# Shaping a helical minibinder against the ribonuclease P protein

A phenylalanine projects from a helix of the target, an aromatic ring in a site otherwise rich in arginine and lysine. The target is the protein component of ribonuclease P from Gammaproteobacteria, and the starting design is a 63-residue minibinder that lays two helices across this site.

Target sequence: MPRAVSASPRKPFGFPRDHRLLKPDEFRAVFRTGQRVHNRHWMLVVAPGVTGSPARLGLAVSKKCAKRAVDRNRIKRVTRDWFRHAGLQGVDIVVTGKRGVADLSKPELRDSLKRLQRRLGSS

Starting binder sequence: MSESEDERFSFLLAQYLGEALEEFMRKERAAGNGKPSDEEIERMLDRVVDRAESRLEEYLRSQ

Predicted structure:
């Protein structure tokens, strides 16, 4: 498909299914084998995915970490936006929020994720 | 959260995801339904995270 069609999108980029972890066994594999990095508000778990394939993101935002649905949706949107610009390839990543994550502003959420991203791997 | 707490939380998530997958597949076979929707998967993941957080809290209280 030519890139010219997507050069000026009328709406925000979607979160396509081939960039999402959707099956429970995919989540289980990441949690069993992945590298974990964390701070006060986030845990990221990153495992090898399919070499040469796009990265995939799984989100787990519990009611305990964000009671209101509007807060859960805001957190998921910020995480998806971060993921689209993170430059990850060939990995499966799960992002889960901890208690208090809903207290962070959008910039604070993004900065916290960027700091954790820098801690992934030594390369 | 400490590395030990993160490991325990991740272990609990993996255990509960396995249980949720088995339960989900059992119910789908019984009902003759197809594969789960995105929304059903999100609800299952929310429940799994809630369970893991509760168990971590219990562990921390016992220290």
């Amino acid at each position: 498909m030519p890139r010219a069609v997507s050069a000026s999108p009328r709406k925000p980029f979607g979160f396509p299914r081939d960039h999402r972890l959707l099956k429970p066994d995919e989540f289980r594999a990441v949690f069993r084998t992945g590298q974990r990095v964390h701070n006060r508000h986030w845990m990221l778990v990153v495992a090898p995915g399919v070499t040469g394939s796009p990265a995939r993101l799984g989100l787990a935002v519990s009611k305990k970490c964000a009671k209101r649905a509007v807060d859960r949706n805001r957190i998921k949107r910020v995480t998806r936006d971060w993921f689209r610009h993170a430059g990850l390839q060939g990995v499966d990543i799960v992002v889960t929020g901890k208690r208090g994550v809903a207290d962070l502003s959008k910039p604070e959420l993004r900065d916290s994720l960027k700091r954790l991203q820098r801690r992934l791997g030594s390369s | 959260m400490s590395e030990s707490e993160d490991e325990r939380f991740s272990f609990l998530l993996a255990q509960y995801l396995g249980e949720a997958l088995e339960e989900f597949m059992r119910k789908e076979r019984a009902a003759g339904n197809g594969k789960p929707s995105d929304e059903e998967i999100e609800r299952m993941l929310d429940r799994v995270v809630d369970r893991a957080e509760s168990r971590l809290e219990e562990y921390l209280r016992s220290q």

All structures and outcomes here are computed predictions, not laboratory measurements. Each variant mutates the running best, initially the starting design.

## p.Ala14Gln

With p.Ala14Gln, the modelled interaction gets much stronger. In the binder's first helix, Ala14 only grazes target Arg28 and Phe31. Glutamine hydrogen-bonds to the target backbone at Phe31 and Gly34, and both packs against and hydrogen-bonds to target Arg36. Its amide apparently satisfies polar groups that a methyl cannot reach. This variant becomes the running best.

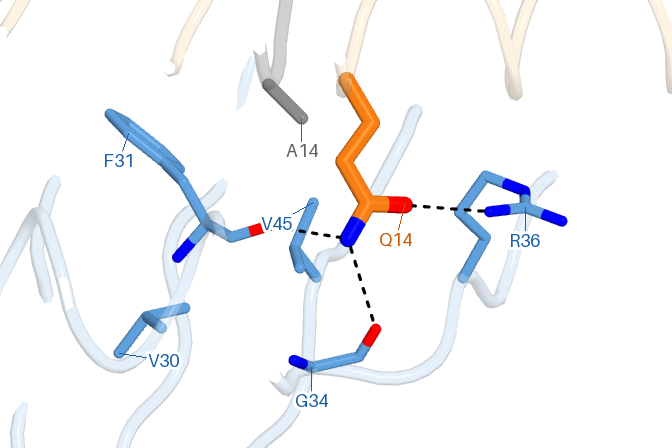
The p.Ala14Gln site, with the old binder overlaid on the new pose, shows the old side chain in gray, the new in orange, and target residues including Phe31, Gly34 and Arg36 in blue. In every panel, a dashed line is a polar contact in that particular model; the text counts only contacts that most of the models share.

## p.Ile41Leu

The predicted effect of p.Ile41Leu is strongly negative. In the binder's second helix, Ile41 rests against target Leu22, Pro24 and Phe27; leucine keeps the Leu22 and Pro24 contacts but misses Phe27. The side chains are isomers, so the position of the branch probably matters.

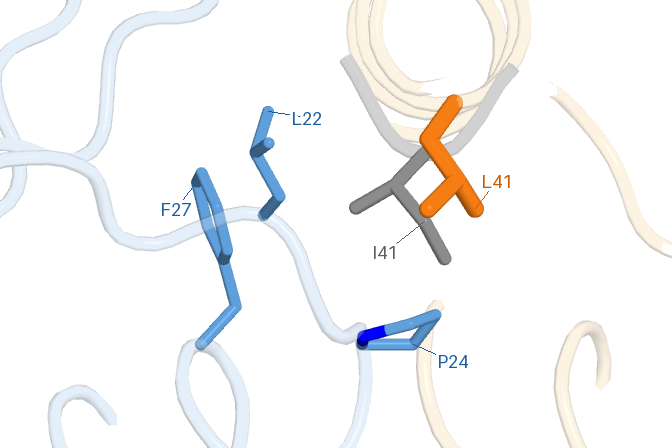
The p.Ile41Leu site beside target Leu22, Pro24 and Phe27.

## p.Gly18Phe/p.Leu21Gln/p.Glu57Phe

The variant p.Gly18Phe/p.Leu21Gln/p.Glu57Phe is expected to be a much weaker binder. Beforehand, binder Gly18 skims target Phe31, Leu21 covers target Phe27, Arg28 and Phe31, and Glu57 forms a salt bridge with target Arg99. The variant cannot be placed reliably, so its contacts are unknown, and no single mutation can be blamed.

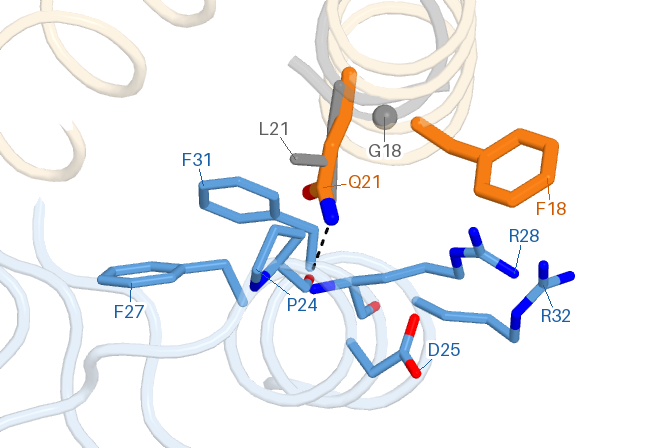
The p.Leu21Gln and p.Gly18Phe sites near target Phe27, Arg28 and Phe31.

## p.Asp6Thr/p.Leu21Tyr/p.Glu22Val

Combining p.Asp6Thr/p.Leu21Tyr/p.Glu22Val makes the modelled interaction much weaker. Binder Thr6 lacks aspartate's hydrogen bond to target His38 and salt bridge to target Lys98. Tyr21 meets target Pro24 and Phe27 but leaves Arg28 and Phe31, while Val22 replaces a salt bridge to target Arg28 with packing. Lost charge pairing and shifted packing may both contribute.

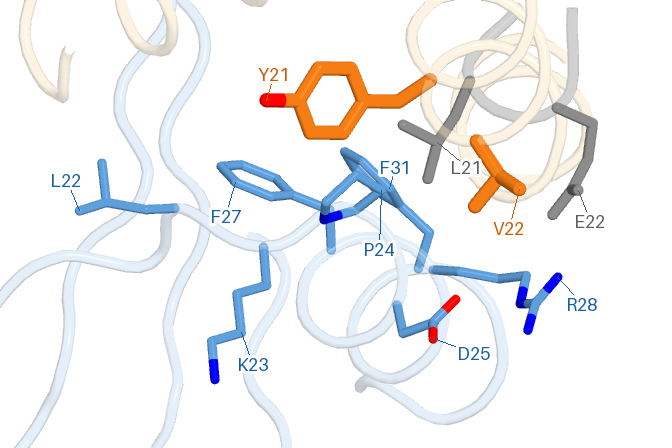
The p.Leu21Tyr and p.Glu22Val sites with target Pro24, Phe27, Arg28 and Phe31.

## p.Gln14Arg

For p.Gln14Arg, the predicted effect is large and negative. Arginine loses glutamine's hydrogen bonds and only brushes the target. Binder Asp6 and Glu7 also lose their salt bridges to target Lys98 and Arg36. A longer, positive side chain plausibly fits poorly beside target Arg36.

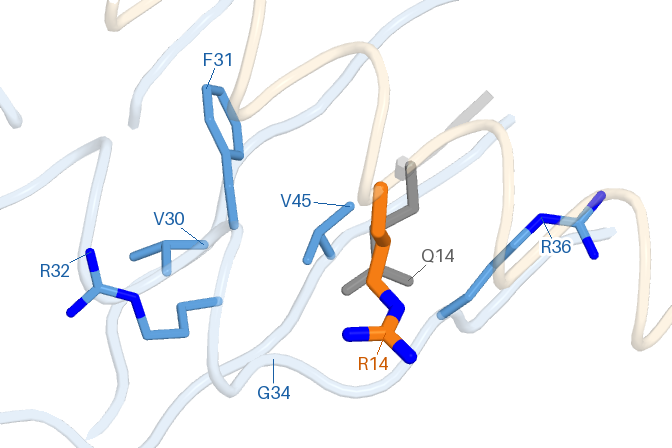
The p.Gln14Arg site among target Phe31, Arg32, Gly34 and Arg36.

## p.Glu57Gln

The modelled interaction gets much weaker with p.Glu57Gln. Late in the binder's second helix, Glu57 lies against target Lys64 and pairs with target Arg99, whereas glutamine holds no lasting contact. Since the shape hardly changes, the missing charge is the likely cause.

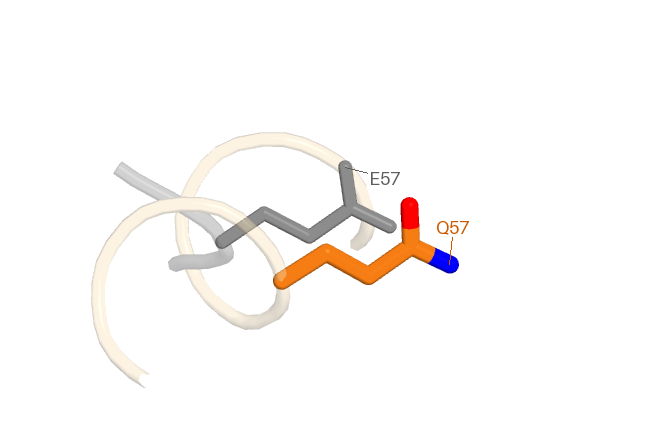
The p.Glu57Gln site, with the old binder overlaid on the new pose and no target residue near enough to draw.

## p.Leu45Arg

A much weaker binder is expected from p.Leu45Arg. Binder Leu45 occupies a patch formed by target Phe27, Phe31, Gly58, Leu59 and Ala60. Arginine retains only Phe27 from this group and hydrogen-bonds to the backbone of target Leu21. That bond probably cannot repay the cost of bringing a charge onto a nonpolar surface.

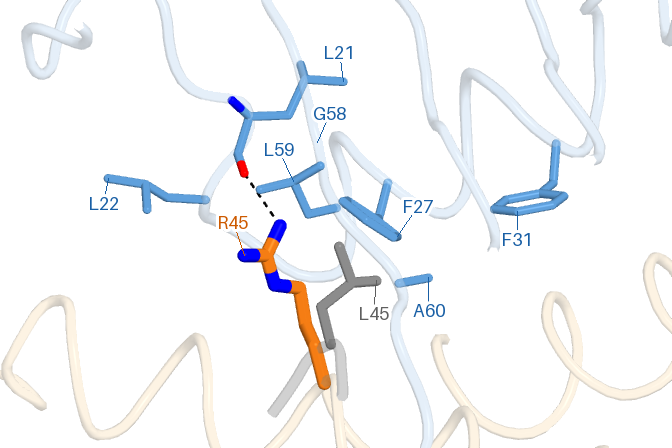
The p.Leu45Arg site with target Leu21, Phe27, Phe31 and Ala60.

## p.Glu57Lys

The charge reversal p.Glu57Lys has a strongly negative predicted effect. Glutamate contacts target Lys64 and Arg99, but the lysine variant has no dependable bound arrangement. Repulsion from those basic residues is a reasonable inference, consistent with the glutamine result.

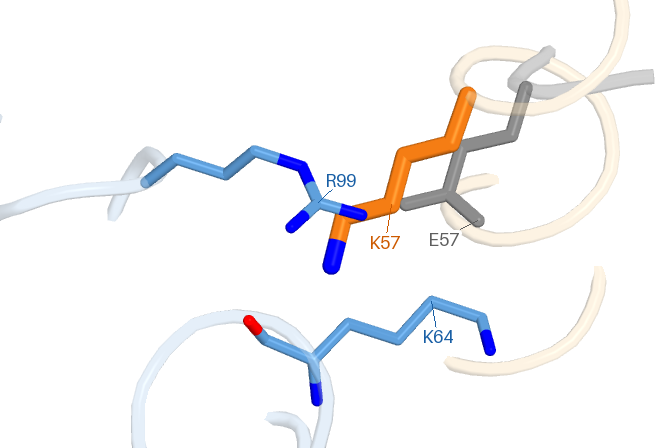
The p.Glu57Lys variant overlaid on the earlier pose, beside target Lys64 and Arg99.

## p.Ser10Asn/p.Met25Phe/p.Glu42Asp

With p.Ser10Asn/p.Met25Phe/p.Glu42Asp, the modelled interaction weakens sharply. Binder Asn10 keeps serine's contact with target His38, adding packing against Met43 and a hydrogen bond to Lys98. Phe25 trades target Arg28 for Phe27. Asp42 retains the salt bridge to target Arg20 but loses touch with target Leu22. The responsible mutation is not isolated.

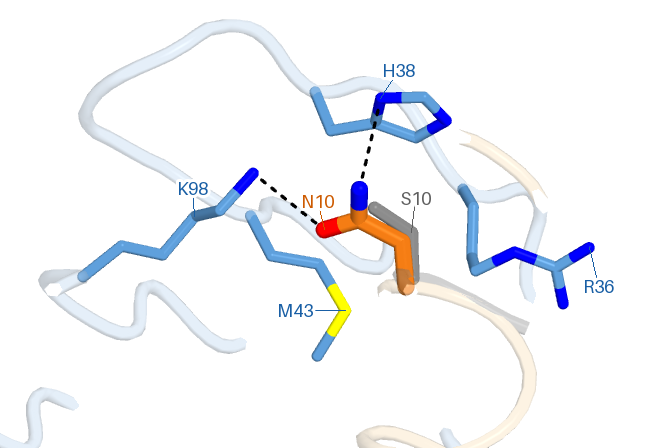
The p.Ser10Asn site with target Arg36, His38, Met43 and Lys98.

## p.Leu45Met

The predicted effect of p.Leu45Met is positive. Methionine stays against target Phe27 and Phe31 while giving up leucine's contacts with Gly58, Leu59 and Ala60. Its flexible, nonpolar chain may settle more comfortably against the rings, although the contacts alone do not explain the gain. Met45 joins Gln14 in the running best.

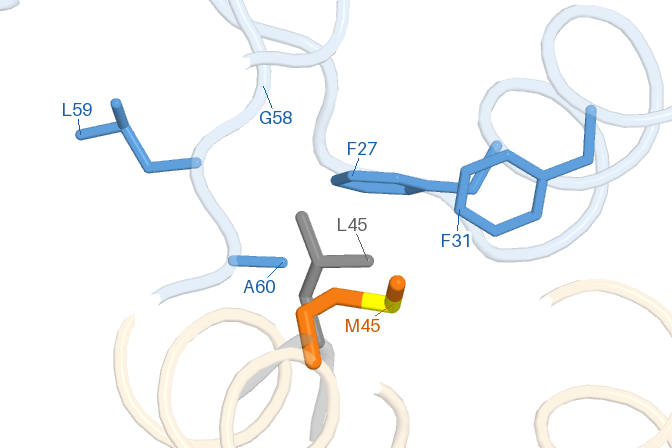
The p.Leu45Met site with target Phe27, Phe31, Gly58, Leu59 and Ala60.

## p.Gly18Leu/p.Val49Ala/p.Glu53Gln

The variant p.Gly18Leu/p.Val49Ala/p.Glu53Gln is expected to be a stronger binder. Where glycine offers almost nothing, binder Leu18 lies against target Arg28, Phe31 and Arg32. Ala49 keeps target Ala60 and Ser62 but releases Val61; Gln53 stays on target Lys64 but loses a hydrogen bond to Ser62. Added packing may outweigh these losses, though the credit belongs to the set. All three mutations enter the running best.

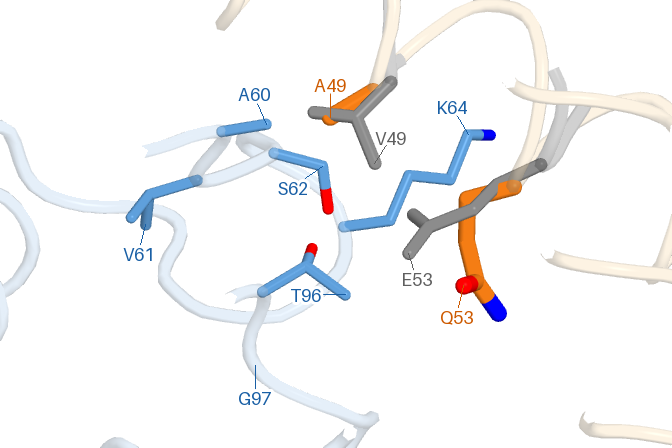
The p.Val49Ala and p.Glu53Gln sites along target Ala60, Val61, Ser62 and Lys64.

## p.Ser10Asn

On its own, p.Ser10Asn leaves the modelled interaction about the same. Serine already contacts target His38 and Lys98. Asparagine adds a hydrogen bond to His38 and reaches target Met43, but binder Asp6 loses its salt bridge to Lys98, perhaps cancelling the benefit. The running best keeps serine.

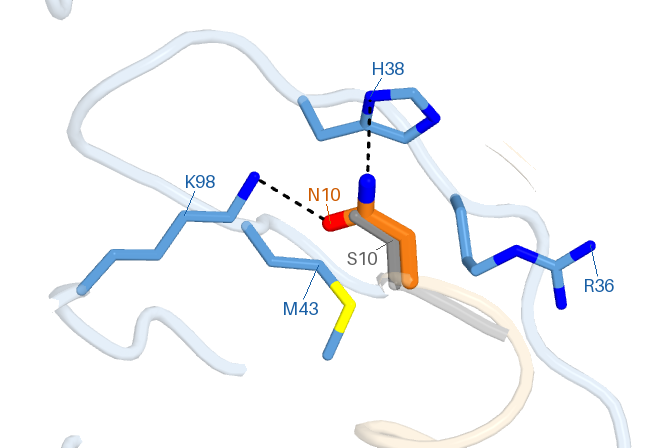
The p.Ser10Asn site near target His38, Met43 and Lys98.

## p.Ile41Val

The predicted effect of p.Ile41Val is roughly neutral. Isoleucine now touches only target Leu22 and Pro24, and valine adds Phe27 without evident benefit. That contact alone therefore seems not to explain the leucine result. Branching at the beta carbon, shared by valine and isoleucine, may matter more. Isoleucine stays.

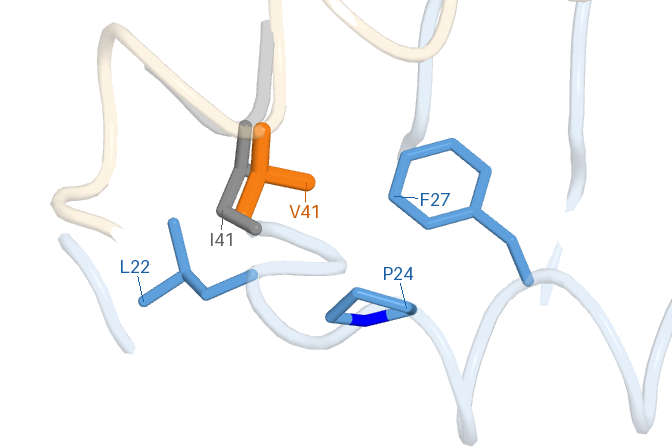
The p.Ile41Val site beside target Leu22, Pro24 and Phe27.

## p.Leu17Met

With p.Leu17Met, the design is expected to bind about as well as before. Both side chains extend from the first helix to target Phe31, and methionine also reaches target Thr96. Either nonpolar chain appears adequate, and leucine is retained.

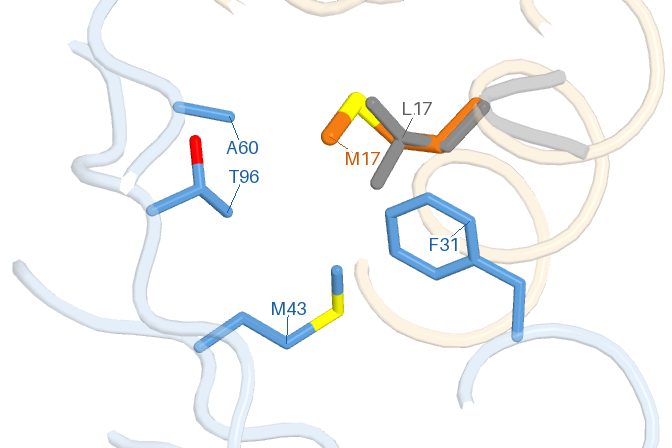
The p.Leu17Met site with target Phe31, Met43, Ala60 and Thr96.

## p.Leu17Phe/p.Met25Trp/p.Glu42Asp

The modelled interaction gets weaker with p.Leu17Phe/p.Met25Trp/p.Glu42Asp. Binder Phe17 spreads from target Phe31 onto Phe27 and Ala60. Trp25 leaves target Asp25 and Arg28 and hydrogen-bonds to the target's Leu22 backbone, while Asp42 adds a salt bridge to target Arg80. However, binder Gln14 loses its bond to the target's Phe31 backbone, and binder Ser10 and Leu13 lose packing. The bulky rings may displace the first helix, but the mutations are not tested separately.

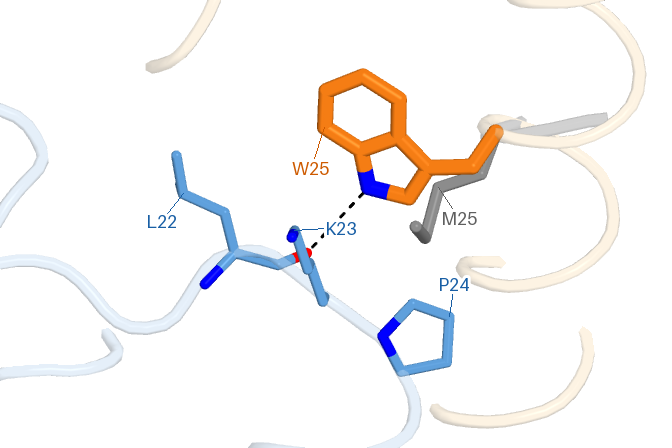
The p.Met25Trp site, with the old binder overlaid on the new pose, near target Leu22, Lys23 and Pro24.

## p.Leu18Tyr

For p.Leu18Tyr, predicted binding is essentially unchanged. Tyrosine covers target Arg28, Phe31 and Arg32 just as leucine does, suggesting that this position has room for a ring but no need of one. Leucine remains.

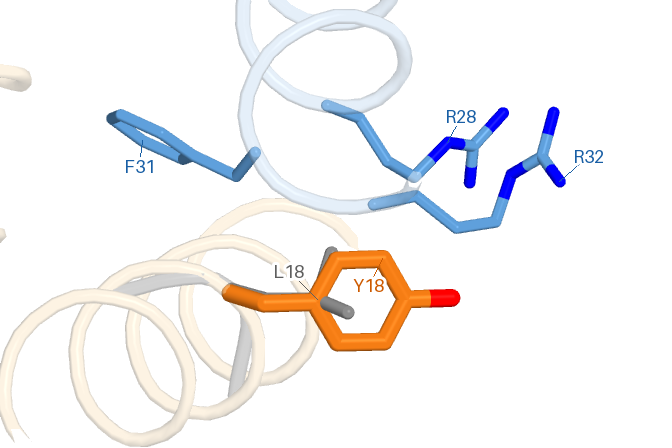
The p.Leu18Tyr site against target Arg28, Phe31 and Arg32.

## p.Ala14Gln/p.Gly18Leu/p.Leu45Met/p.Val49Ala/p.Glu53Gln

The best design overall carries these five mutations. Its interface is modelled with confidence, and it is expected to be a much stronger binder than the starting design.

Final binder sequence: MSESEDERFSFLLQQYLLEALEEFMRKERAAGNGKPSDEEIERMMDRVADRAQSRLEEYLRSQ

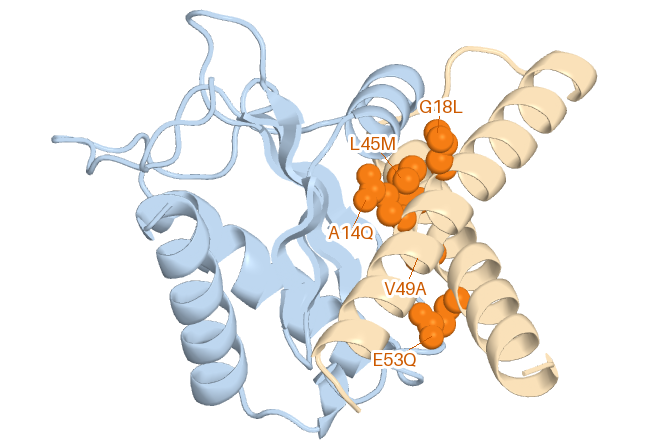
The final complex, with the target in pale blue, the binder in pale orange and side chains that differ from the start as orange spheres.

## What this target wants

The predictions favor a nonpolar center over target Phe27 and Phe31, supplied by binder Leu17, Leu18, Leu21 and Met45. Position 17 also accepts methionine, and position 18 tyrosine. Nearby, position 41 suits beta-branched isoleucine or valine.

Around this center, they favor well-placed polar groups. Binder Gln14, which bonds to the target backbone and target Arg36, gives the clearest gain from a single mutation. Binder Glu57 supplies negative charge beside target Lys64 and Arg99. Binder Asp6, Glu7, Asp38, Glu42 and Asp46 also pair with basic target residues, although none is tested alone.

The predictions argue against arginine at binder positions 14 and 45, leucine at 41, and removing or reversing the charge at 57. Replacing Leu21 or putting an aromatic ring at 25 also warrants caution, though that evidence comes only from combined mutations.